Student: The target is galactose-6-phosphate isomerase subunit LacA from Clostridium acetobutylicum: MKIAIGADTDGFELKEHLKNYLKSKGIEVIDKTPEKGINLVKSASLVAQAVMNKEADRAVAIDEYGAGSFMVGAKHKGIICAEVSDEHSAKMTSQHNSANMLAIGAGIVGKRLAEGMLDAYIAEKYAGGRHQIRVDMLNKML

The starting antibody Fv, numbered sequentially along each chain: VH: QVQLVQSGAEVKKPGASVKVSCKAFGYTFEEYAIHWVRQAPGQGLEWVGWIIPEYGLTNYAQKFQGRVTMTRDTSISTAYMELSRLRSDDTAVYYCARLDLRHIPSDIWGQGTMVTVSS VL: DIQMTQSPSSVSASVGDRVTIACRASESVRFRLNWYQQRPGKAPQLLIYAASRLHSGVPSRFSGSGSGTDFTLTINSLQPEDFATYYCQQAKSLSFTFGGGTKLEIK

Structure prediction before any mutation:
Amino acid sequence: MKIAIGADTDGFELKEHLKNYLKSKGIEVIDKTPEKGINLVKSASLVAQAVMNKEADRAVAIDEYGAGSFMVGAKHKGIICAEVSDEHSAKMTSQHNSANMLAIGAGIVGKRLAEGMLDAYIAEKYAGGRHQIRVDMLNKML
Amino acid sequence: QVQLVQSGAEVKKPGASVKVSCKAFGYTFEEYAIHWVRQAPGQGLEWVGWIIPEYGLTNYAQKFQGRVTMTRDTSISTAYMELSRLRSDDTAVYYCARLDLRHIPSDIWGQGTMVTVSS
Amino acid sequence: DIQMTQSPSSVSASVGDRVTIACRASESVRFRLNWYQQRPGKAPQLLIYAASRLHSGVPSRFSGSGSGTDFTLTINSLQPEDFATYYCQQAKSLSFTFGGGTKLEIK
């Protein structure tokens, strides 16, 4: 699984943390905003386009509250974008809505919650919850 | 200073089209959205749609889908709303407003453009 | 679409009164609720965003509260310049919607 990640200035610190977290889990990460200072519209569009162009399987966009990245992402053709702020919502959007993009608010969630949200979002591809994947998520994976 | 300046009043016949402009001053046009809101005489506010200028991303109210087109020219920091197949109940003041994409408020409003549709 | 219902549709009050305006959403909009003031013949102006945050320059006599489906705008110690129409608007969905408005008339 390849994940495109990007953030505006407000989301940059959380983006760097999540990038390192995902790499430590063996996930290939494509950082579309390696330098701080990219505006929200551009950061969300770059990760959405990475999925549209088949460069990545899923996208994660981070801004202060997630709302703007949701608006931007949701209007790219072929993108199913979800704005999430907890592990349950992240799990449900993967299972129910087949979301290929997440919008996350760095002013809403802390680092540990964000890690759990990503784990729940990618669980069908990730070995961390092997039994749970087989019982609950593999039957509903899109 | 930050402001939105709209084009002048229009009088149209039923079946025609109108294109209203909204020129932005004092901020980086591409970093915000613009939405359009109309108000018929004596009536409340009605959302028409929004545009995110950088990539031309749009979303329209279902009522206007197929009749409204929102565009922009980033070289002159201007958004446009075109409404086609006009009818008398499209008579309204049309406002553009800037959307801050953090909390999604409409923090700056244009002065409004009166569009009158009459035979 | 998320339906927004305001009440009352109009209210008359005196200078110094406390006025409360209600806004109800047909489904949860979390905190994505904005309030606007529109004076006669003028464009709307932002008062409150994110349910309870005052926009820059808005007097502290204005306050917003609520979350989910039920929201309130309160004006403490009404002033003559506060006569206007007030609108709530949800910004949770991609298709925004406004309440029907509340006209505030000063006695």

Tutor: Nothing here is measured; both the structures and the outcomes are computed predictions.

Student: Is binding better after heavy Tyr55 to Asn, Asn59 to Asp and Ile104 to Ser, or not?

Tutor: Not. It's predicted to be far worse. Originally, heavy Tyr55 rests on target Ser45, heavy Asn59 hydrogen-bonds to target Lys75, and heavy Ile104 covers target Ala67 and Met71. The variant has no reliable pose, so its contacts are unknown.

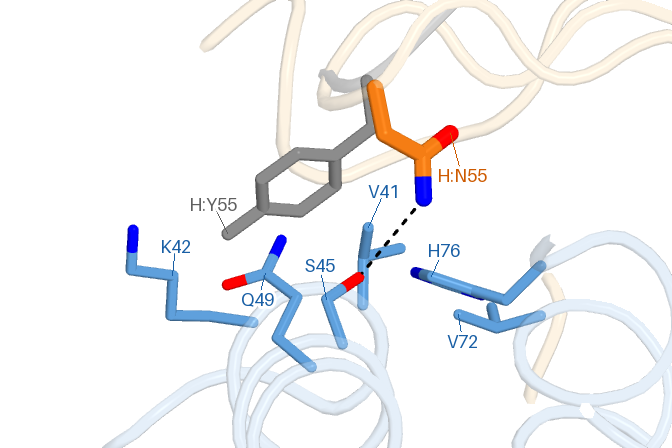
Heavy Tyr55 to Asn, with the old side chain gray, the new one orange, and target residues including Ser45 and Gln49 blue. Dashes in these pictures mark polar contacts in a single prediction; a bond that most other predictions lack is treated as absent in the text.

Student: Do heavy Trp50 to Ala, heavy Thr58 to Trp and light Arg32 to Phe improve recognition?

Tutor: No, predicted recognition worsens sharply. Again the pose is uncertain. Plausible costs are losing heavy Trp50's ring against target Met71 and Lys75, and light Arg32's salt bridge to target Glu83.

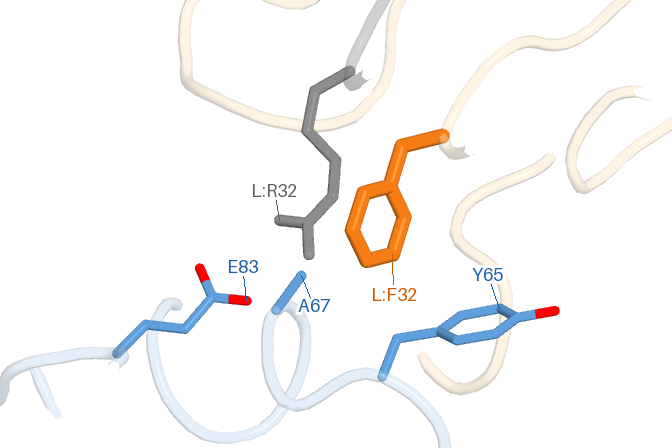
Light Arg32 to Phe, with target Tyr65, Ala67 and Glu83.

Student: Suppose heavy Leu57 to Val, heavy His103 to Trp and light Phe96 to Ala were present. Would this be a poorer binder?

Tutor: Yes, a much poorer one is expected. Beforehand, heavy Leu57 meets target Val72, Lys75 and His76, heavy His103 meets target Tyr65, and light Phe96 meets target Met71. Shortening two nonpolar side chains may leave gaps, but no dependable structure shows it.

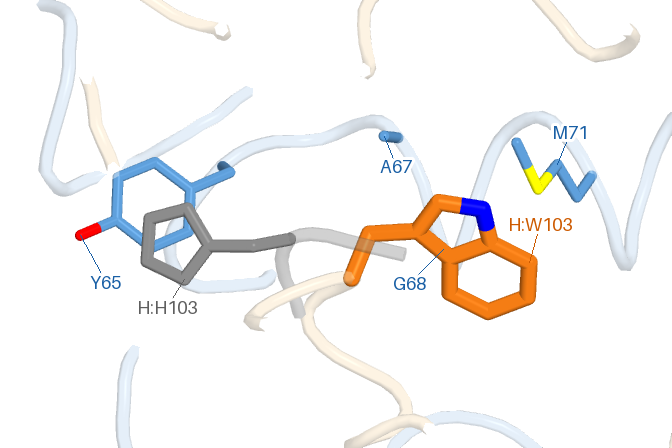
Heavy His103 to Trp, with target Tyr65, Ala67 and Met71.

Student: Is the heavy His103 to Arg variant a weaker or stronger partner?

Tutor: Apparently neither, as modelled, so the start remains the running best. Arginine keeps the contact with target Tyr65 and adds a salt bridge to target Glu64. Losses elsewhere, including heavy Ile104's contact with target Met71, may offset that.

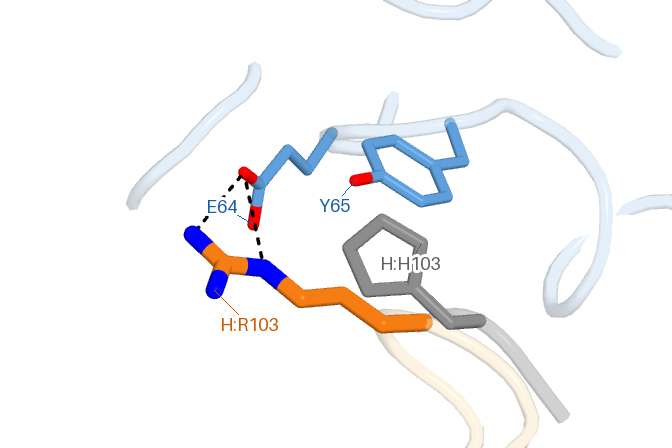
Heavy His103 to Arg, with target Glu64 and Tyr65.

Student: Is binding better when heavy His103 to Arg comes with heavy Ile104 to Met and light Lys92 to Ala?

Tutor: Better, yes, by prediction, and this design becomes the running best. Arginine again pairs with target Glu64, while methionine covers target Ala67 and Met71 as isoleucine does. Alanine gives up lysine's faint touch on target Phe70. Since arginine alone is neutral, the gain probably needs one or both companions.

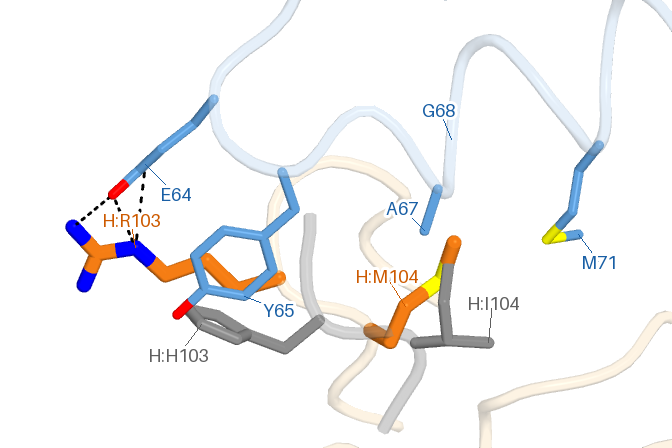
Heavy Ile104 to Met and His103 to Arg, with target Glu64, Tyr65, Ala67 and Met71.

Student: From there, do heavy Trp50 to Asn, Glu54 to Met and Arg103 to Ala improve recognition?

Tutor: No, computed recognition is far worse. Asparagine hardly reaches target Met71, where tryptophan lies snugly. Salt bridges also disappear, from heavy Glu54 to target Lys42 and from heavy Arg103 to target Glu64. Any of these losses could contribute.

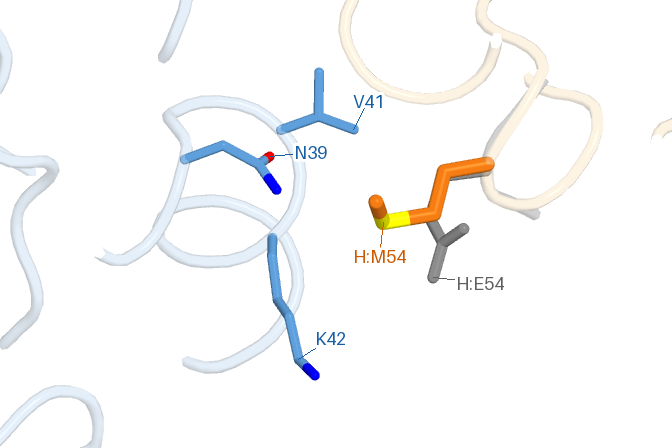
Heavy Glu54 to Met, with target Asn39, Val41 and Lys42.

Student: Would heavy Tyr55 to Glu, Thr58 to Val and Arg103 to Lys make a poorer binder?

Tutor: Yes, a poorer one is predicted. Glutamate touches target Val41, giving up tyrosine's hydrogen bond to target Lys42 and its packing against Ser45 and Gln49. Valine keeps a backbone hydrogen bond to target Lys75, and lysine keeps the bridge to target Glu64. That makes glutamate the likeliest cause, though it isn't isolated.

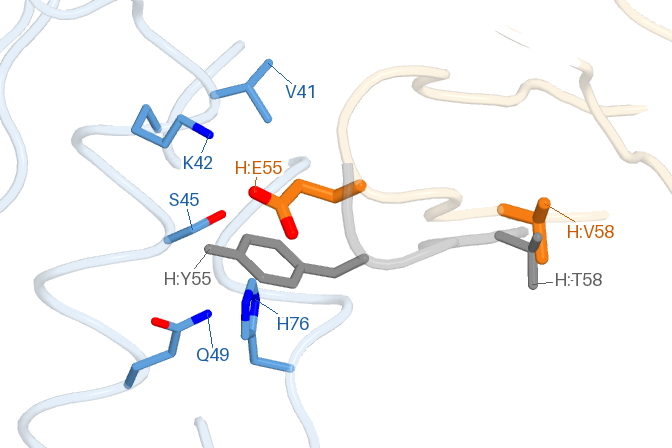
Heavy Tyr55 to Glu and Thr58 to Val, with target Val41, Lys42, Ser45 and Gln49.

Student: With heavy Glu54 to Tyr, heavy Arg103 to Lys and light Arg32 to Leu, is it a weaker or stronger partner?

Tutor: Stronger, the prediction suggests, making this the running best. Tyrosine trades a salt bridge with target Lys42 for packing against it, still touching target Val41. Lysine preserves the charge pair with target Glu64. Leucine settles against target Tyr65, while light Arg30 takes over the bridge to target Glu83. Added packing may explain the gain, but no single substitution can be credited.

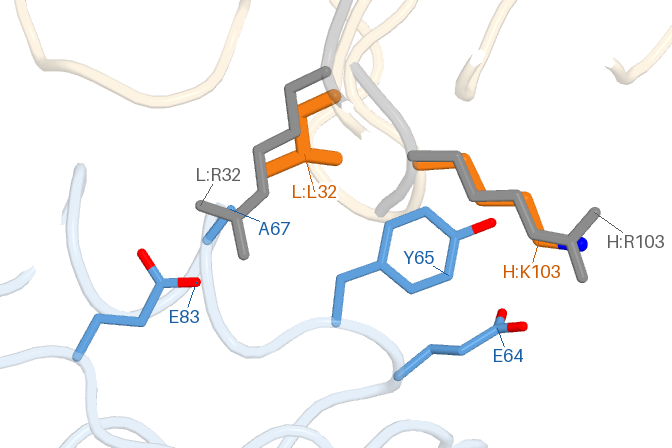
Heavy Arg103 to Lys and light Arg32 to Leu, with target Glu64, Tyr65 and Glu83.

Student: Is binding better after heavy Tyr55 to Val, or not?

Tutor: Better, yes, as computed, so valine joins the running best. Tyrosine lies against target Ser45 and Gln49, hydrogen-bonding to the latter; valine touches target His76 instead. Perhaps a compact nonpolar group fits better beside the new heavy Tyr54, though the contacts alone don't explain the gain.

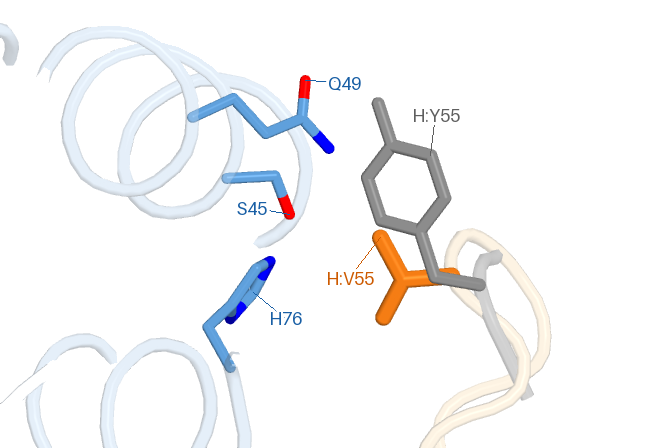
Heavy Tyr55 to Val, with target Ser45, Gln49 and His76.

Student: Does heavy Asn59 to Gln confer improved recognition?

Tutor: No; predicted recognition is essentially unaffected, and asparagine stays. Both amides hydrogen-bond to target Lys75, whose flexible side chain presumably accommodates either length.

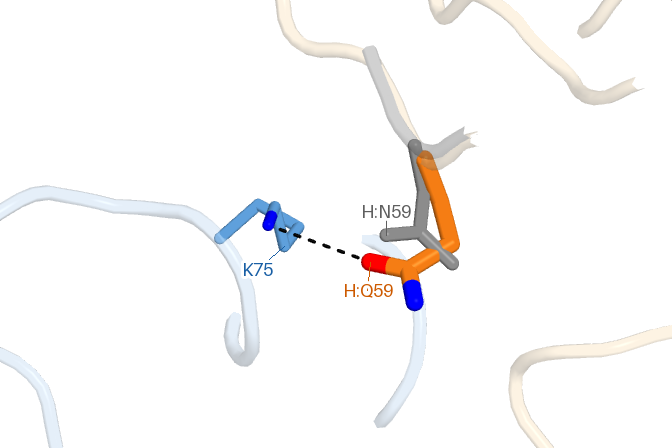
Heavy Asn59 to Gln, with target Lys75.

Student: Suppose heavy Leu101 to Lys were present. Would the binder become poorer?

Tutor: Yes, far poorer in the prediction. This CDR-H3 leucine nestles against target Leu40, Gly68 and Met71. Lysine meets target Asn39 and Leu40 instead, and light Leu32 and Ala50 lose contact with target Tyr65. The nonpolar patch seems ill suited to a charge, and new salt bridges from heavy Arg102 to target Asp10 and Glu64 don't compensate.

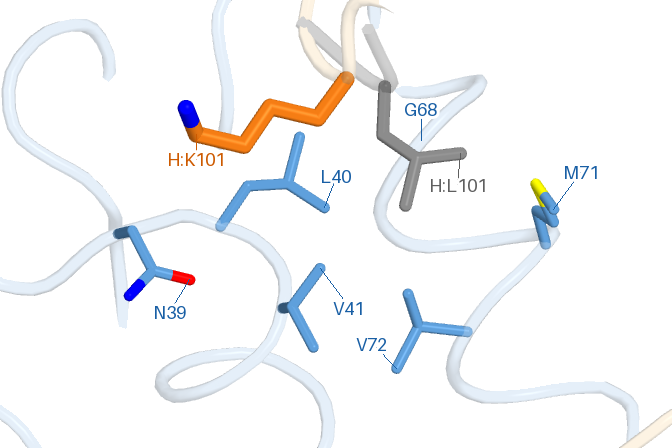
Heavy Leu101 to Lys, with target Asn39, Leu40, Gly68 and Met71.

Student: Is the design with heavy Trp50 to Asp, heavy Met104 to Trp and light Arg53 to Met weaker or stronger?

Tutor: Much weaker, it appears from the modelling. Aspartate bridges to target Lys75, but the ring covering target Met71 and Lys75 is gone, as is heavy Asn59's hydrogen bond. The new tryptophan reaches target Ala67, Gly68 and Met71, while light position 53 contributes little contact either way. A salt bridge may be poor payment for aromatic packing, or the added bulk may disturb CDR-H3.

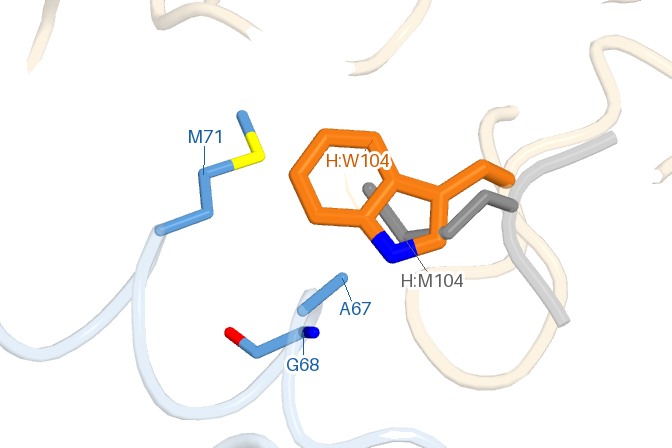
Heavy Met104 to Trp, with target Ala67, Gly68 and Met71.

Student: Do heavy Ala33 to Met, Tyr54 to Asp and Lys103 to Met improve recognition?

Tutor: No, modelled recognition falls steeply. Aspartate pairs with target Lys42 but lacks tyrosine's reach to target Ser45, and heavy Met103 cannot form a salt bridge with target Glu64. Heavy Met33, like alanine, only grazes target Met71, yet heavy Trp50, Ile52 and Leu99 all lose that residue, possibly through crowding.

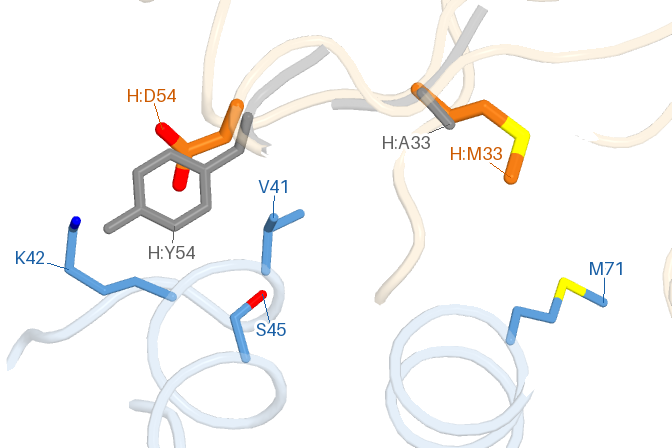
Heavy Tyr54 to Asp and Ala33 to Met, with target Val41, Lys42, Ser45 and Met71.

Student: Would heavy Tyr54 to Gln, heavy Met104 to Val and light Phe31 to Ile make a poorer binder?

Tutor: Yes, a far poorer one is expected. Glutamine retains target Val41 but loses target Lys42 and Ser45. Valine still touches target Ala67, and isoleucine still meets target Tyr65 and Ile108. The missing tyrosine ring is a plausible cause, although the other smaller side chains may also fit less closely.

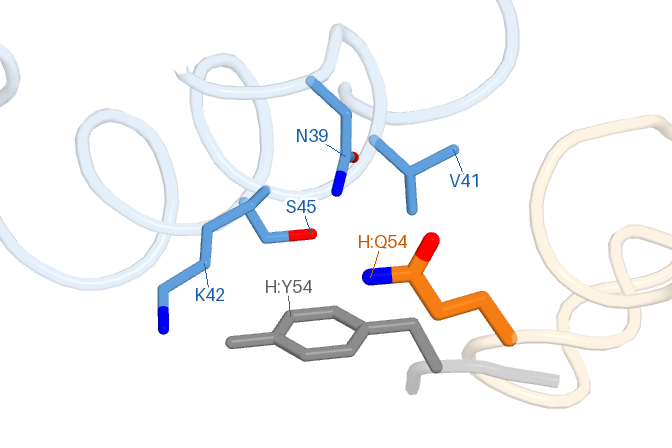
Heavy Tyr54 to Gln, with target Val41, Lys42 and Ser45.

Student: Which design is best overall?

Tutor: The one carrying heavy Tyr54, Val55, Lys103 and Met104 with light Leu32 and Ala92. It has a confidently modelled interface and is predicted to bind far better than the start: VH: QVQLVQSGAEVKKPGASVKVSCKAFGYTFEEYAIHWVRQAPGQGLEWVGWIIPYVGLTNYAQKFQGRVTMTRDTSISTAYMELSRLRSDDTAVYYCARLDLRKMPSDIWGQGTMVTVSS VL: DIQMTQSPSSVSASVGDRVTIACRASESVRFLLNWYQQRPGKAPQLLIYAASRLHSGVPSRFSGSGSGTDFTLTINSLQPEDFATYYCQQAASLSFTFGGGTKLEIK

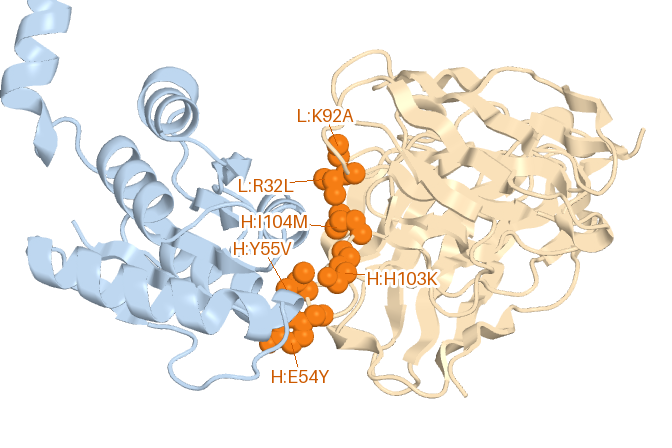
The whole final complex, target pale blue and binder pale orange, with side chains that differ from the start as orange spheres.

Student: What does this target want from a binder?

Tutor: The predictions favor nonpolar cover over target Met71 and its helical neighbors, supplied by heavy Trp50, Ile52, Leu99, Leu101 and Met104 and light Leu94 and Phe96. Heavy Leu101 has the most direct support, and a lone substitution also backs compact valine at heavy 55, against target His76.

Around that core, they favor an aromatic ring at heavy 54 over target Val41 and Lys42, a positive charge at heavy 103 for target Glu64, and nonpolar side chains at light 31 and 32 against target Tyr65, though these preferences come from combined substitutions. Either amide at heavy 59 serves target Lys75. They argue against lysine at heavy 101 and, less directly, against shrinking heavy Trp50 or Tyr54, even when a salt bridge comes in exchange.